The target is a CobW C-terminal domain-containing protein from Paenibacillus selenitireducens, possibly just one domain of it: MSHRTVRLSSNPVLERNPVRSEPSVIPSHTRLRTLCLPCPSNGSITRVQVEHFIMQWSNQLIRAKGDIKFAAHQETQLMQFAGKRIYWEKTRADTDDSYIVLIGLDMDIDLIKQSWARLLPSP

The starting binder is a nanobody: EVQLVESGGGLVQTGDSLRLSCAASGSSGDIEIWAWFRQAPGKQRELVARVFQDGTTKYADFAKVRFTISRDTAKQTVYLQMSSLRPEDTAVYYCAVTYLADRYWGQGTQVTVSS

Predicted structure:
């Protein structure tokens, strides 16, 4: 398994104060993890809540995607997260349920689930 | 690329039971969502049932009492147990999965319920 390593800059005058190297690259054998989070069927979750949630965890995410039903005008929108940005598109979803799939490496699964659960309505 | 193969469809009589199966291949990790949809002639395709990664299930209203979705993750297979079948259940039944956030569809299996 080889990791990409960034070379250190060297300066003879500053050899005893090493320049910080760039972060190590992801190992080639690392596998993507996925987490599926069902959304409320009544559409009570808002776009702003989804955006805040995704950005809260964005450092652990490579991609996210989901068809999300919103109570406002009973519309479903496709959410996609990639390149640290969120995109929305109106869609003709073929389901009454909505969900979000999160894709990342080393996601804190339990913490993410707890954070999501706090957005959901109580029974 | 995930490929889905449905089986178990056929011609049955009103009141009969039938179990559909769908085997997935080509995924190297966990499938996020398993689902069954159906499409009757001249109608839009509609959700029947789905099971999420954590085992929770959701059903369309028409399916809640008579149909049961289940999965065997070791076999990468999803099932739809249909009971008390009625002529209005006649449709092509499609398996669908979500894997790495993309949806994949089977070719469908015909279920025909005679009176």
């Amino acid at each position: 398994m080889s990791h990409r390593t960034v070379r250190l800059s060297s300066n003879p005058v500053l050899e005893r104060n090493p320049v910080r190297s760039e972060p190590s690259v992801i190992p080639s054998h690392t596998r993507l993890r996925t987490l599926c989070l069902p959304c409320p069927s009544n559409g009570s979750i808002t776009r702003v809540q989804v955006e805040h949630f995704i950005m809260q965890w964005s450092n652990q995410l490579i991609r996210a995607k989901g068809d999300i039903k919103f109570a406002a005008h009973q519309e479903t929108q496709l959410m996609q997260f990639a390149g640290k940005r969120i995109y929305w598109e109106k869609t003709r979803a073929d389901t009454d349920d909505s969900y979000i799939v999160l894709i990342g490496l080393d996601m804190d699964i339990d913490l993410i689930k707890q954070s999501w659960a706090r957005l959901l309505p109580s029974p | 690329e995930v490929q889905l193969v449905e089986s178990g469809g056929g011609l049955v009589q009103t009141g009969d039971s039938l179990r559909l199966s769908c085997a997935a291949s080509g995924s190297s990790g966990d499938i996020e969502i398993w689902a069954w949809f159906r499409q009757a002639p001249g109608k839009q395709r509609e959700l029947v049932a789905r099971v999420f990664q954590d085992g929770t299930t959701k059903y369309a209203d028409f399916a809640k009492v008579r149909f049961t979705i289940s999965r065997d993750t070791a076999k990468q297979t999803v099932y739809l147990q249909m009971s008390s079948l009625r002529p209005e259940d006649t449709a092509v039944y499609y398996c669908a999965v979500t894997y790495l956030a993309d949806r994949y569809w089977g070719q469908g299996t015909q279920v025909t319920v005679s009176s």

The site is a set of target strands carrying hydrophobic Cys36, Leu37, Pro38, Tyr99, Val101 and Ile103, alongside Thr34 and basic Arg63 and Lys65. An acidic loop, Asp94 to Ser98, and Lys113 on a helix also contribute. Numbering is sequential along each chain and follows no antibody scheme. All structures and binding effects here come from a prediction model, not from experiments.

## Step 1: A polar residue in CDR3

What does Thr98Asn do in the binder's CDR3 loop?

Result: Predicted binding is about the same, so the starting design remains the current lead. Threonine only grazes target Tyr99 and Val101, whereas asparagine hydrogen-bonds to that tyrosine. Binder Gln53 and Ala101 each lose a contact, which may offset the new bond.

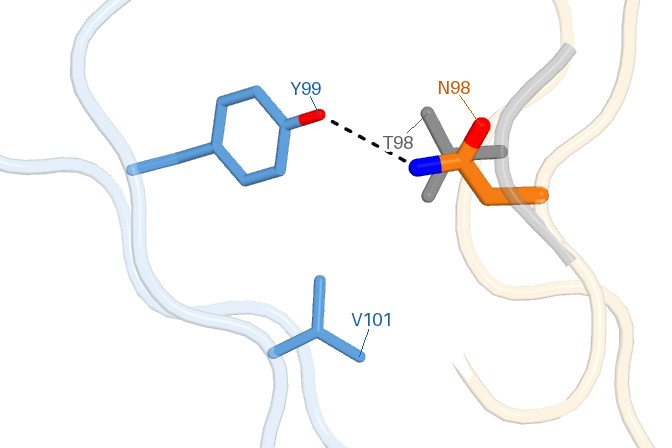
Thr98Asn beside target Tyr99 and Val101, with the old side chain gray, the new one orange and target residues blue. The close-ups each come from a single predicted structure, whose polar contacts are dashed; the text follows the consensus of the predictions, so the two can differ.

## Step 2: Three charged positions

How does Asp30Ser/Arg50Lys/Lys58Asn, spanning CDR1 and CDR2, fare?

Result: It is predicted to bind more weakly and is dropped. In the current lead, Lys58 rests against target Asp97, while binder Asp30 and Arg50 make only glancing contact. The variant cannot be placed reliably, so its contacts offer no explanation.

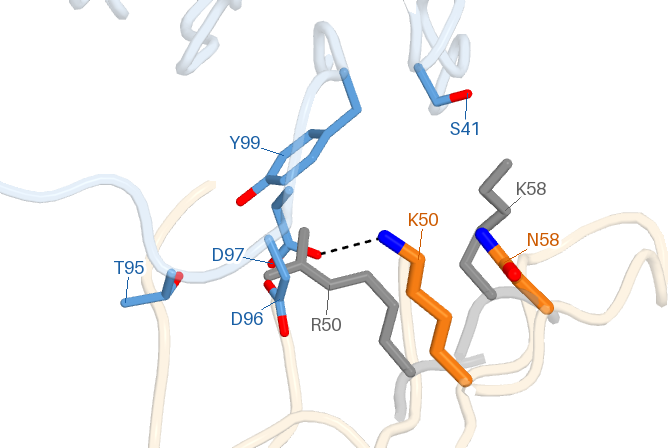
Arg50Lys and Lys58Asn with target Thr95, Asp96, Asp97 and Tyr99.

## Step 3: Side chains in CDR2

Does Arg50Phe/Lys58Arg change the picture?

Result: Expected binding hardly moves, and the current lead stays. Binder Phe50 leans on target Asp97, and binder Arg58 trades lysine's contact with that aspartate for a hydrogen bond to the target's Cys39 backbone. New contacts need not add up to a gain.

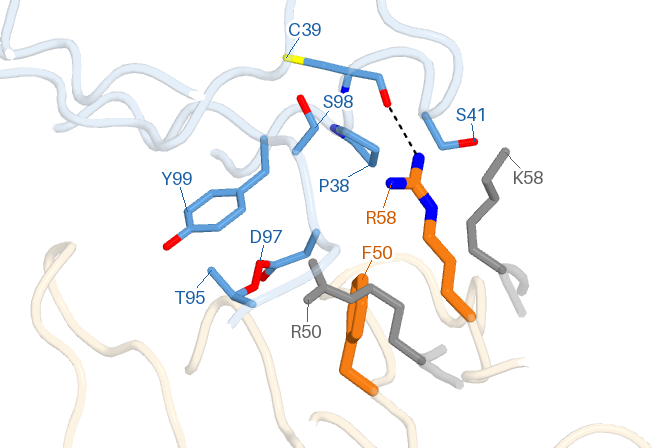
Arg50Phe and Lys58Arg with target Pro38, Cys39, Asp97 and Tyr99.

## Step 4: One substitution per loop

What follows from Ser28Asn/Gln53Asn/Ala101Leu?

Result: This design is predicted to bind more tightly and becomes the current lead. In CDR3, alanine reached target Lys65 and Val101; leucine also reaches Arg63 and Ile103, and its backbone hydrogen-bonds to Lys65. Binder position 28 makes no lasting contact either way, and Asn53 gives up glutamine's hydrogen bonds to target Thr34 and Cys36.

The pose shifts, pairing binder Asp54 with target Lys113 and parting binder Asp102 from target Lys65. Fuller hydrophobic packing by leucine is a plausible cause of the gain, though no substitution is tested alone.

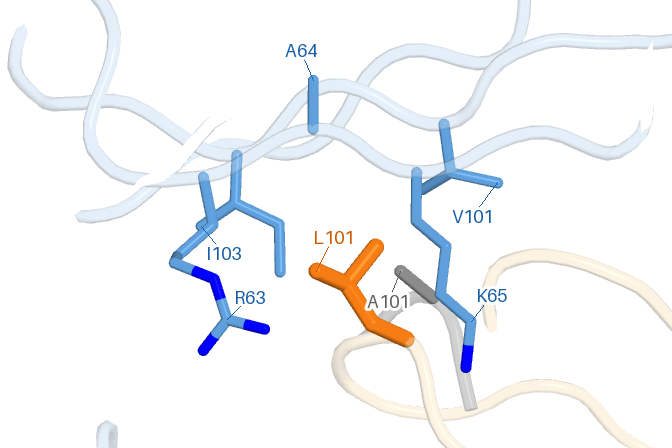
Ala101Leu among target Arg63, Ala64, Lys65, Val101 and Ile103.

## Step 5: An isomer and an acid

How does the binder respond to Ile33Leu/Tyr99Asp, in CDR1 and CDR3?

Result: A large predicted loss rules it out. Leu33 keeps isoleucine's contact with target Tyr99 but loses target Cys36. The binder's own position 99 has no stable target contact before or after, so any harm there may be indirect, perhaps through loop shape.

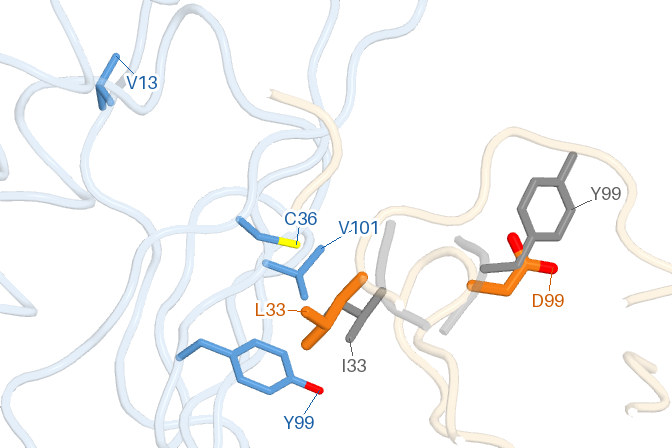
Ile33Leu and Tyr99Asp with target Val13, Cys36, Tyr99 and Val101.

## Step 6: A charge at position 101

What happens with Leu101Lys alone?

Result: It is predicted to diminish binding sharply, so leucine stays. No dependable pose emerges. Lysine probably suits this spot poorly because it brings a positive charge to a hydrophobic patch flanked by target Arg63 and Lys65.

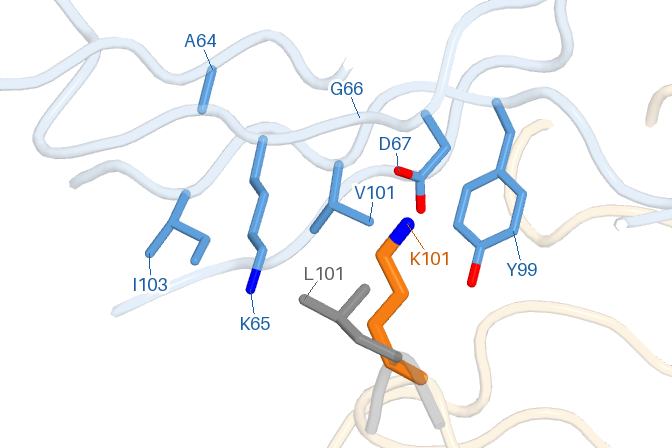
Leu101Lys with target Lys65, Asp67, Val101 and Ile103.

## Step 7: An acid and a ring

Is Arg50Glu/Leu101Tyr expected to help or hurt?

Result: It is expected to hurt badly and is set aside. The variant's pose is uncertain, but in the current lead Arg50 forms a salt bridge with target Asp97, which glutamate would likely repel. Tyrosine may also be too bulky for leucine's place.

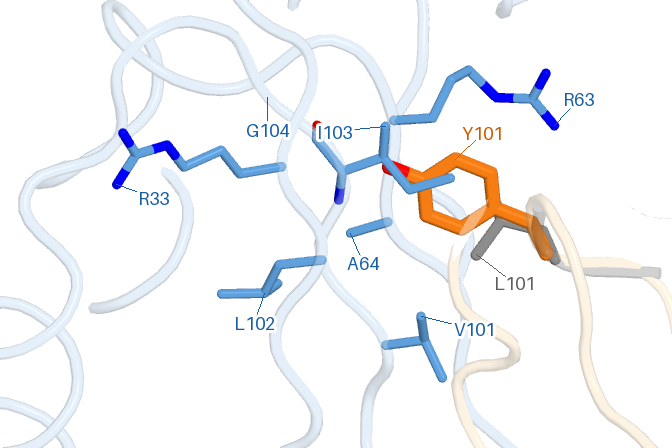
Leu101Tyr, laid onto the earlier design's pose, with target Arg63, Ala64, Val101 and Ile103.

## Step 8: A charge at position 100

What about Leu100Asp in CDR3?

Result: It is predicted to boost binding and joins the current lead. Leucine merely brushed target Ile103, while aspartate forms a salt bridge with target Arg63, the likely source of the gain. Other contacts rearrange, with binder Phe52 now reaching target Leu37. Neighboring binder positions can thus favor different chemistry: an acid at 100, a hydrophobic residue at 101.

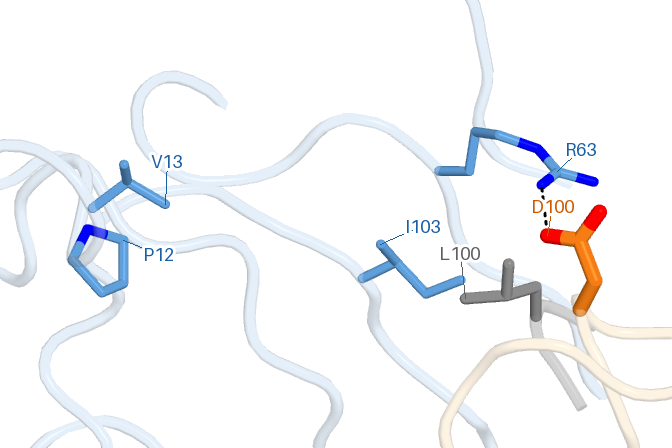
Leu100Asp with target Arg63 and Ile103.

## Step 9: Two conservative swaps

Does Phe52Leu/Arg103Lys, in CDR2 and CDR3, make a difference?

Result: The variant is predicted to bind far more weakly and is discarded. Phe52 covered target Cys36, Leu37, Pro38 and Tyr99; leucine retains only Cys36 and Pro38. Arg103 paired with target Asp94 and hydrogen-bonded to Thr95 and Tyr99, whereas lysine just skims that tyrosine. Preserving hydrophobicity and charge seems insufficient when shape and hydrogen bonding change.

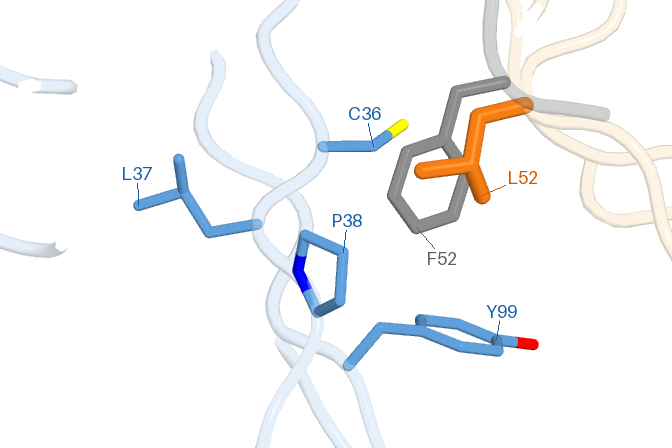
Phe52Leu with target Cys36, Leu37, Pro38 and Tyr99.

## Step 10: Smaller side chains

Where does Ile33Thr/Leu101Gly take the design?

Result: The predicted loss is large, and neither substitution is kept. Thr33 holds on to target Cys36 but loses Tyr99. Glycine gives up leucine's whole patch, scarcely meeting target Lys65, and the pose shifts. Less buried hydrophobic surface is the probable reason.

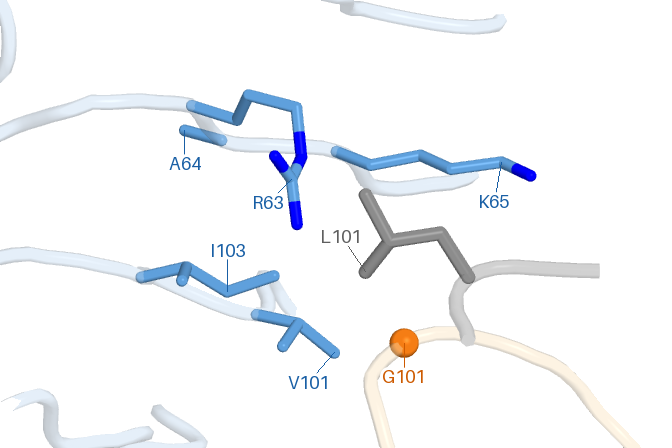
Leu101Gly with target Arg63, Ala64, Lys65, Val101 and Ile103.

## Step 11: Proline and tyrosine

What comes of Phe52Pro/Arg103Tyr?

Result: Much weaker binding is predicted, leaving the current lead in place. Without a trustworthy pose, the reasons are tentative. Proline removes the aromatic ring and may distort CDR2, while tyrosine cannot reproduce arginine's salt bridge to target Asp94.

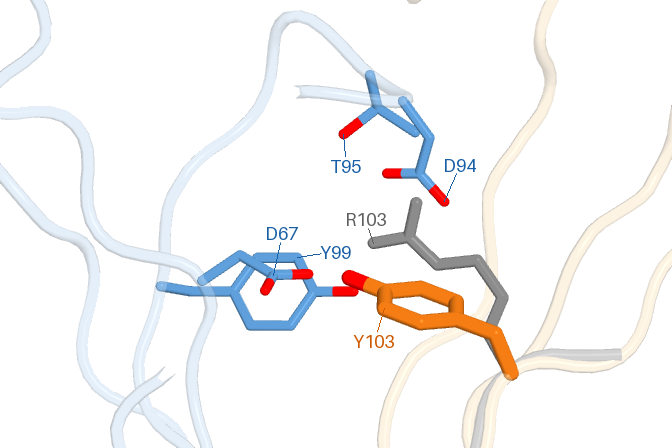
Arg103Tyr, laid onto the earlier design's pose, with target Asp67, Asp94, Thr95 and Tyr99.

## Step 12: Hydroxyls and a charge reversal

How does Phe52Tyr/Asp54Lys/Thr98Ser compare?

Result: The trio is expected to hurt greatly and is rejected. It yields no reliable pose. Lys54 would put a like charge where aspartate paired with target Lys113. The added hydroxyl at binder position 52, or a disturbed hydrogen bond from position 98 to target Tyr99, could also contribute.

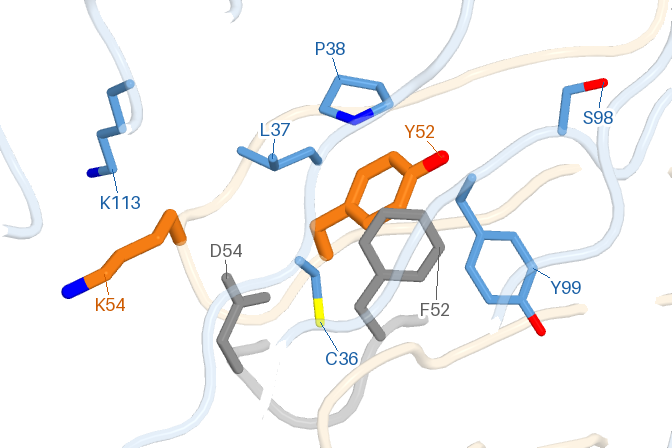
Phe52Tyr and Asp54Lys with target Cys36, Leu37, Pro38, Tyr99 and Lys113.

## Step 13: Neutral replacements

What is the effect of Glu32Gln/Asp100Ser/Leu101Val?

Result: This set is predicted to diminish binding steeply and goes no further. Ser100 loses the salt bridge to target Arg63, and the shorter valine no longer reaches target Ala64 or Val101. In CDR1, Gln32 stays against target Thr34 but exchanges Val101 for Cys36. The CDR3 losses look likeliest to matter, though they are not isolated.

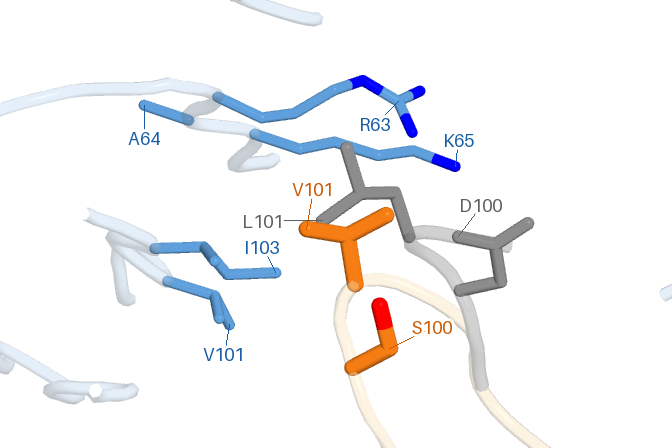
Asp100Ser and Leu101Val with target Arg63, Ala64, Lys65, Val101 and Ile103.

## Step 14: Hydrophobic replacements

How does Gly29Leu/Phe52Met/Asp100Leu perform?

Result: It brings a large predicted loss, so the current lead stands. Leu100 forfeits the salt bridge to target Arg63, and Met52 misses target Leu37. Binder Arg103 also loses its bonds to target Asp94 and Thr95. Binder position 29 makes no persistent contact with either residue in place.

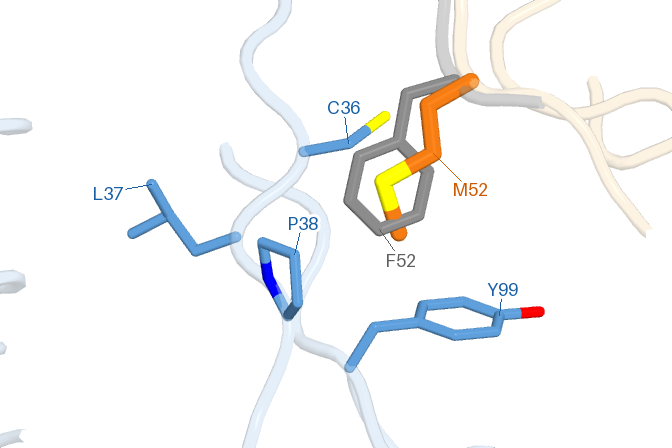
Phe52Met with target Cys36, Leu37, Pro38 and Tyr99.

## Step 15: Position 29 alone

What does Gly29Leu, in CDR1, do by itself?

Result: Predicted binding is essentially unchanged, and glycine is retained. Some contacts shuffle elsewhere, but leucine finds no steady partner. This suggests that the previous loss came from Phe52Met, Asp100Leu or both.

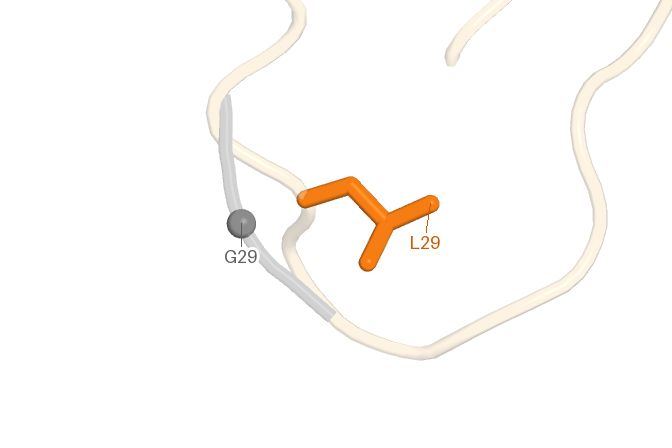
Gly29Leu, with no target residue close enough to be drawn.

## Step 16: Two asparagines

What happens when Lys58Asn/Thr98Asn is applied to the current lead?

Result: There is a predicted gain, and both substitutions are kept. Asn98 keeps threonine's hydrogen bond to target Tyr99 and also nestles against it. Asn58 surrenders lysine's salt bridge to target Asp97 and only grazes Pro38. As the pose shifts, binder Phe37 meets target Asp97 and binder Arg50 hydrogen-bonds to the target's Ser98 backbone, while binder Arg103 lets go of target Asp94.

Thr98Asn was neutral in step 1, and Lys58Asn belonged to a losing set in step 2, so the benefit may depend on their pairing or on the surrounding design.

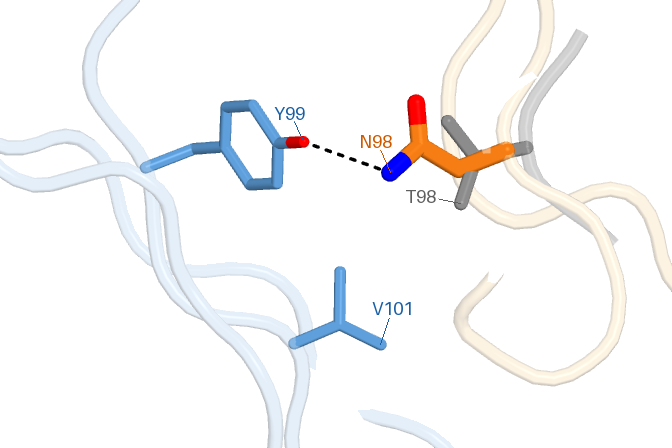
Thr98Asn with target Tyr99 and Val101.

## What this target wants

The best design overall comes from step 16: EVQLVESGGGLVQTGDSLRLSCAASGSNGDIEIWAWFRQAPGKQRELVARVFNDGTTNYADFAKVRFTISRDTAKQTVYLQMSSLRPEDTAVYYCAVNYDLDRYWGQGTQVTVSS

It carries Ser28Asn/Gln53Asn/Lys58Asn/Thr98Asn/Leu100Asp/Ala101Leu and is predicted to bind far more tightly than the start, with a confidently modelled interface.

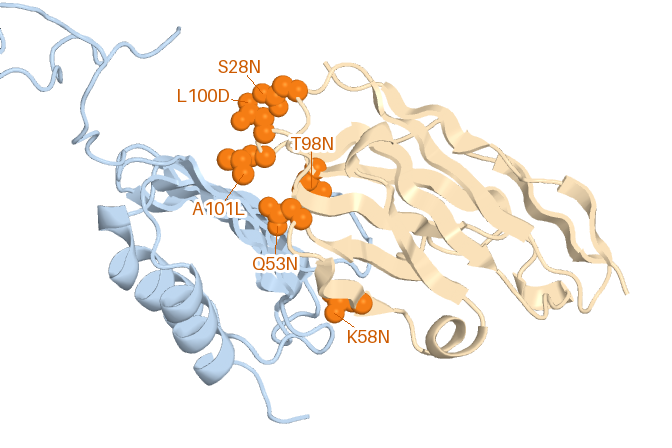
The whole final complex, with the target pale blue, the binder pale orange and side chains that differ from the start as orange spheres.

The predictions favor hydrophobic cover over the target's strands. Binder Leu101 fills the patch around target Val101 and Ile103, binder Phe52 spans target Cys36 to Pro38, and binder Ile33 lies against target Tyr99 and Val101. Binder Asn98 adds a hydrogen bond to that tyrosine.

Around this core, they favor complementary charges. Binder Asp100, Asp102 and Asp54 meet target Arg63, Lys65 and Lys113 respectively, while binder Arg50 and Arg103 pair with target Asp97.

Single substitutions give the clearest advice for the binder: prefer aspartate to leucine at 100, and avoid lysine at 101. Combined substitutions argue, less directly, against shrinking or enlarging Leu101, replacing Phe52, Ile33 or Arg103, and reversing the charge at 50 or 54.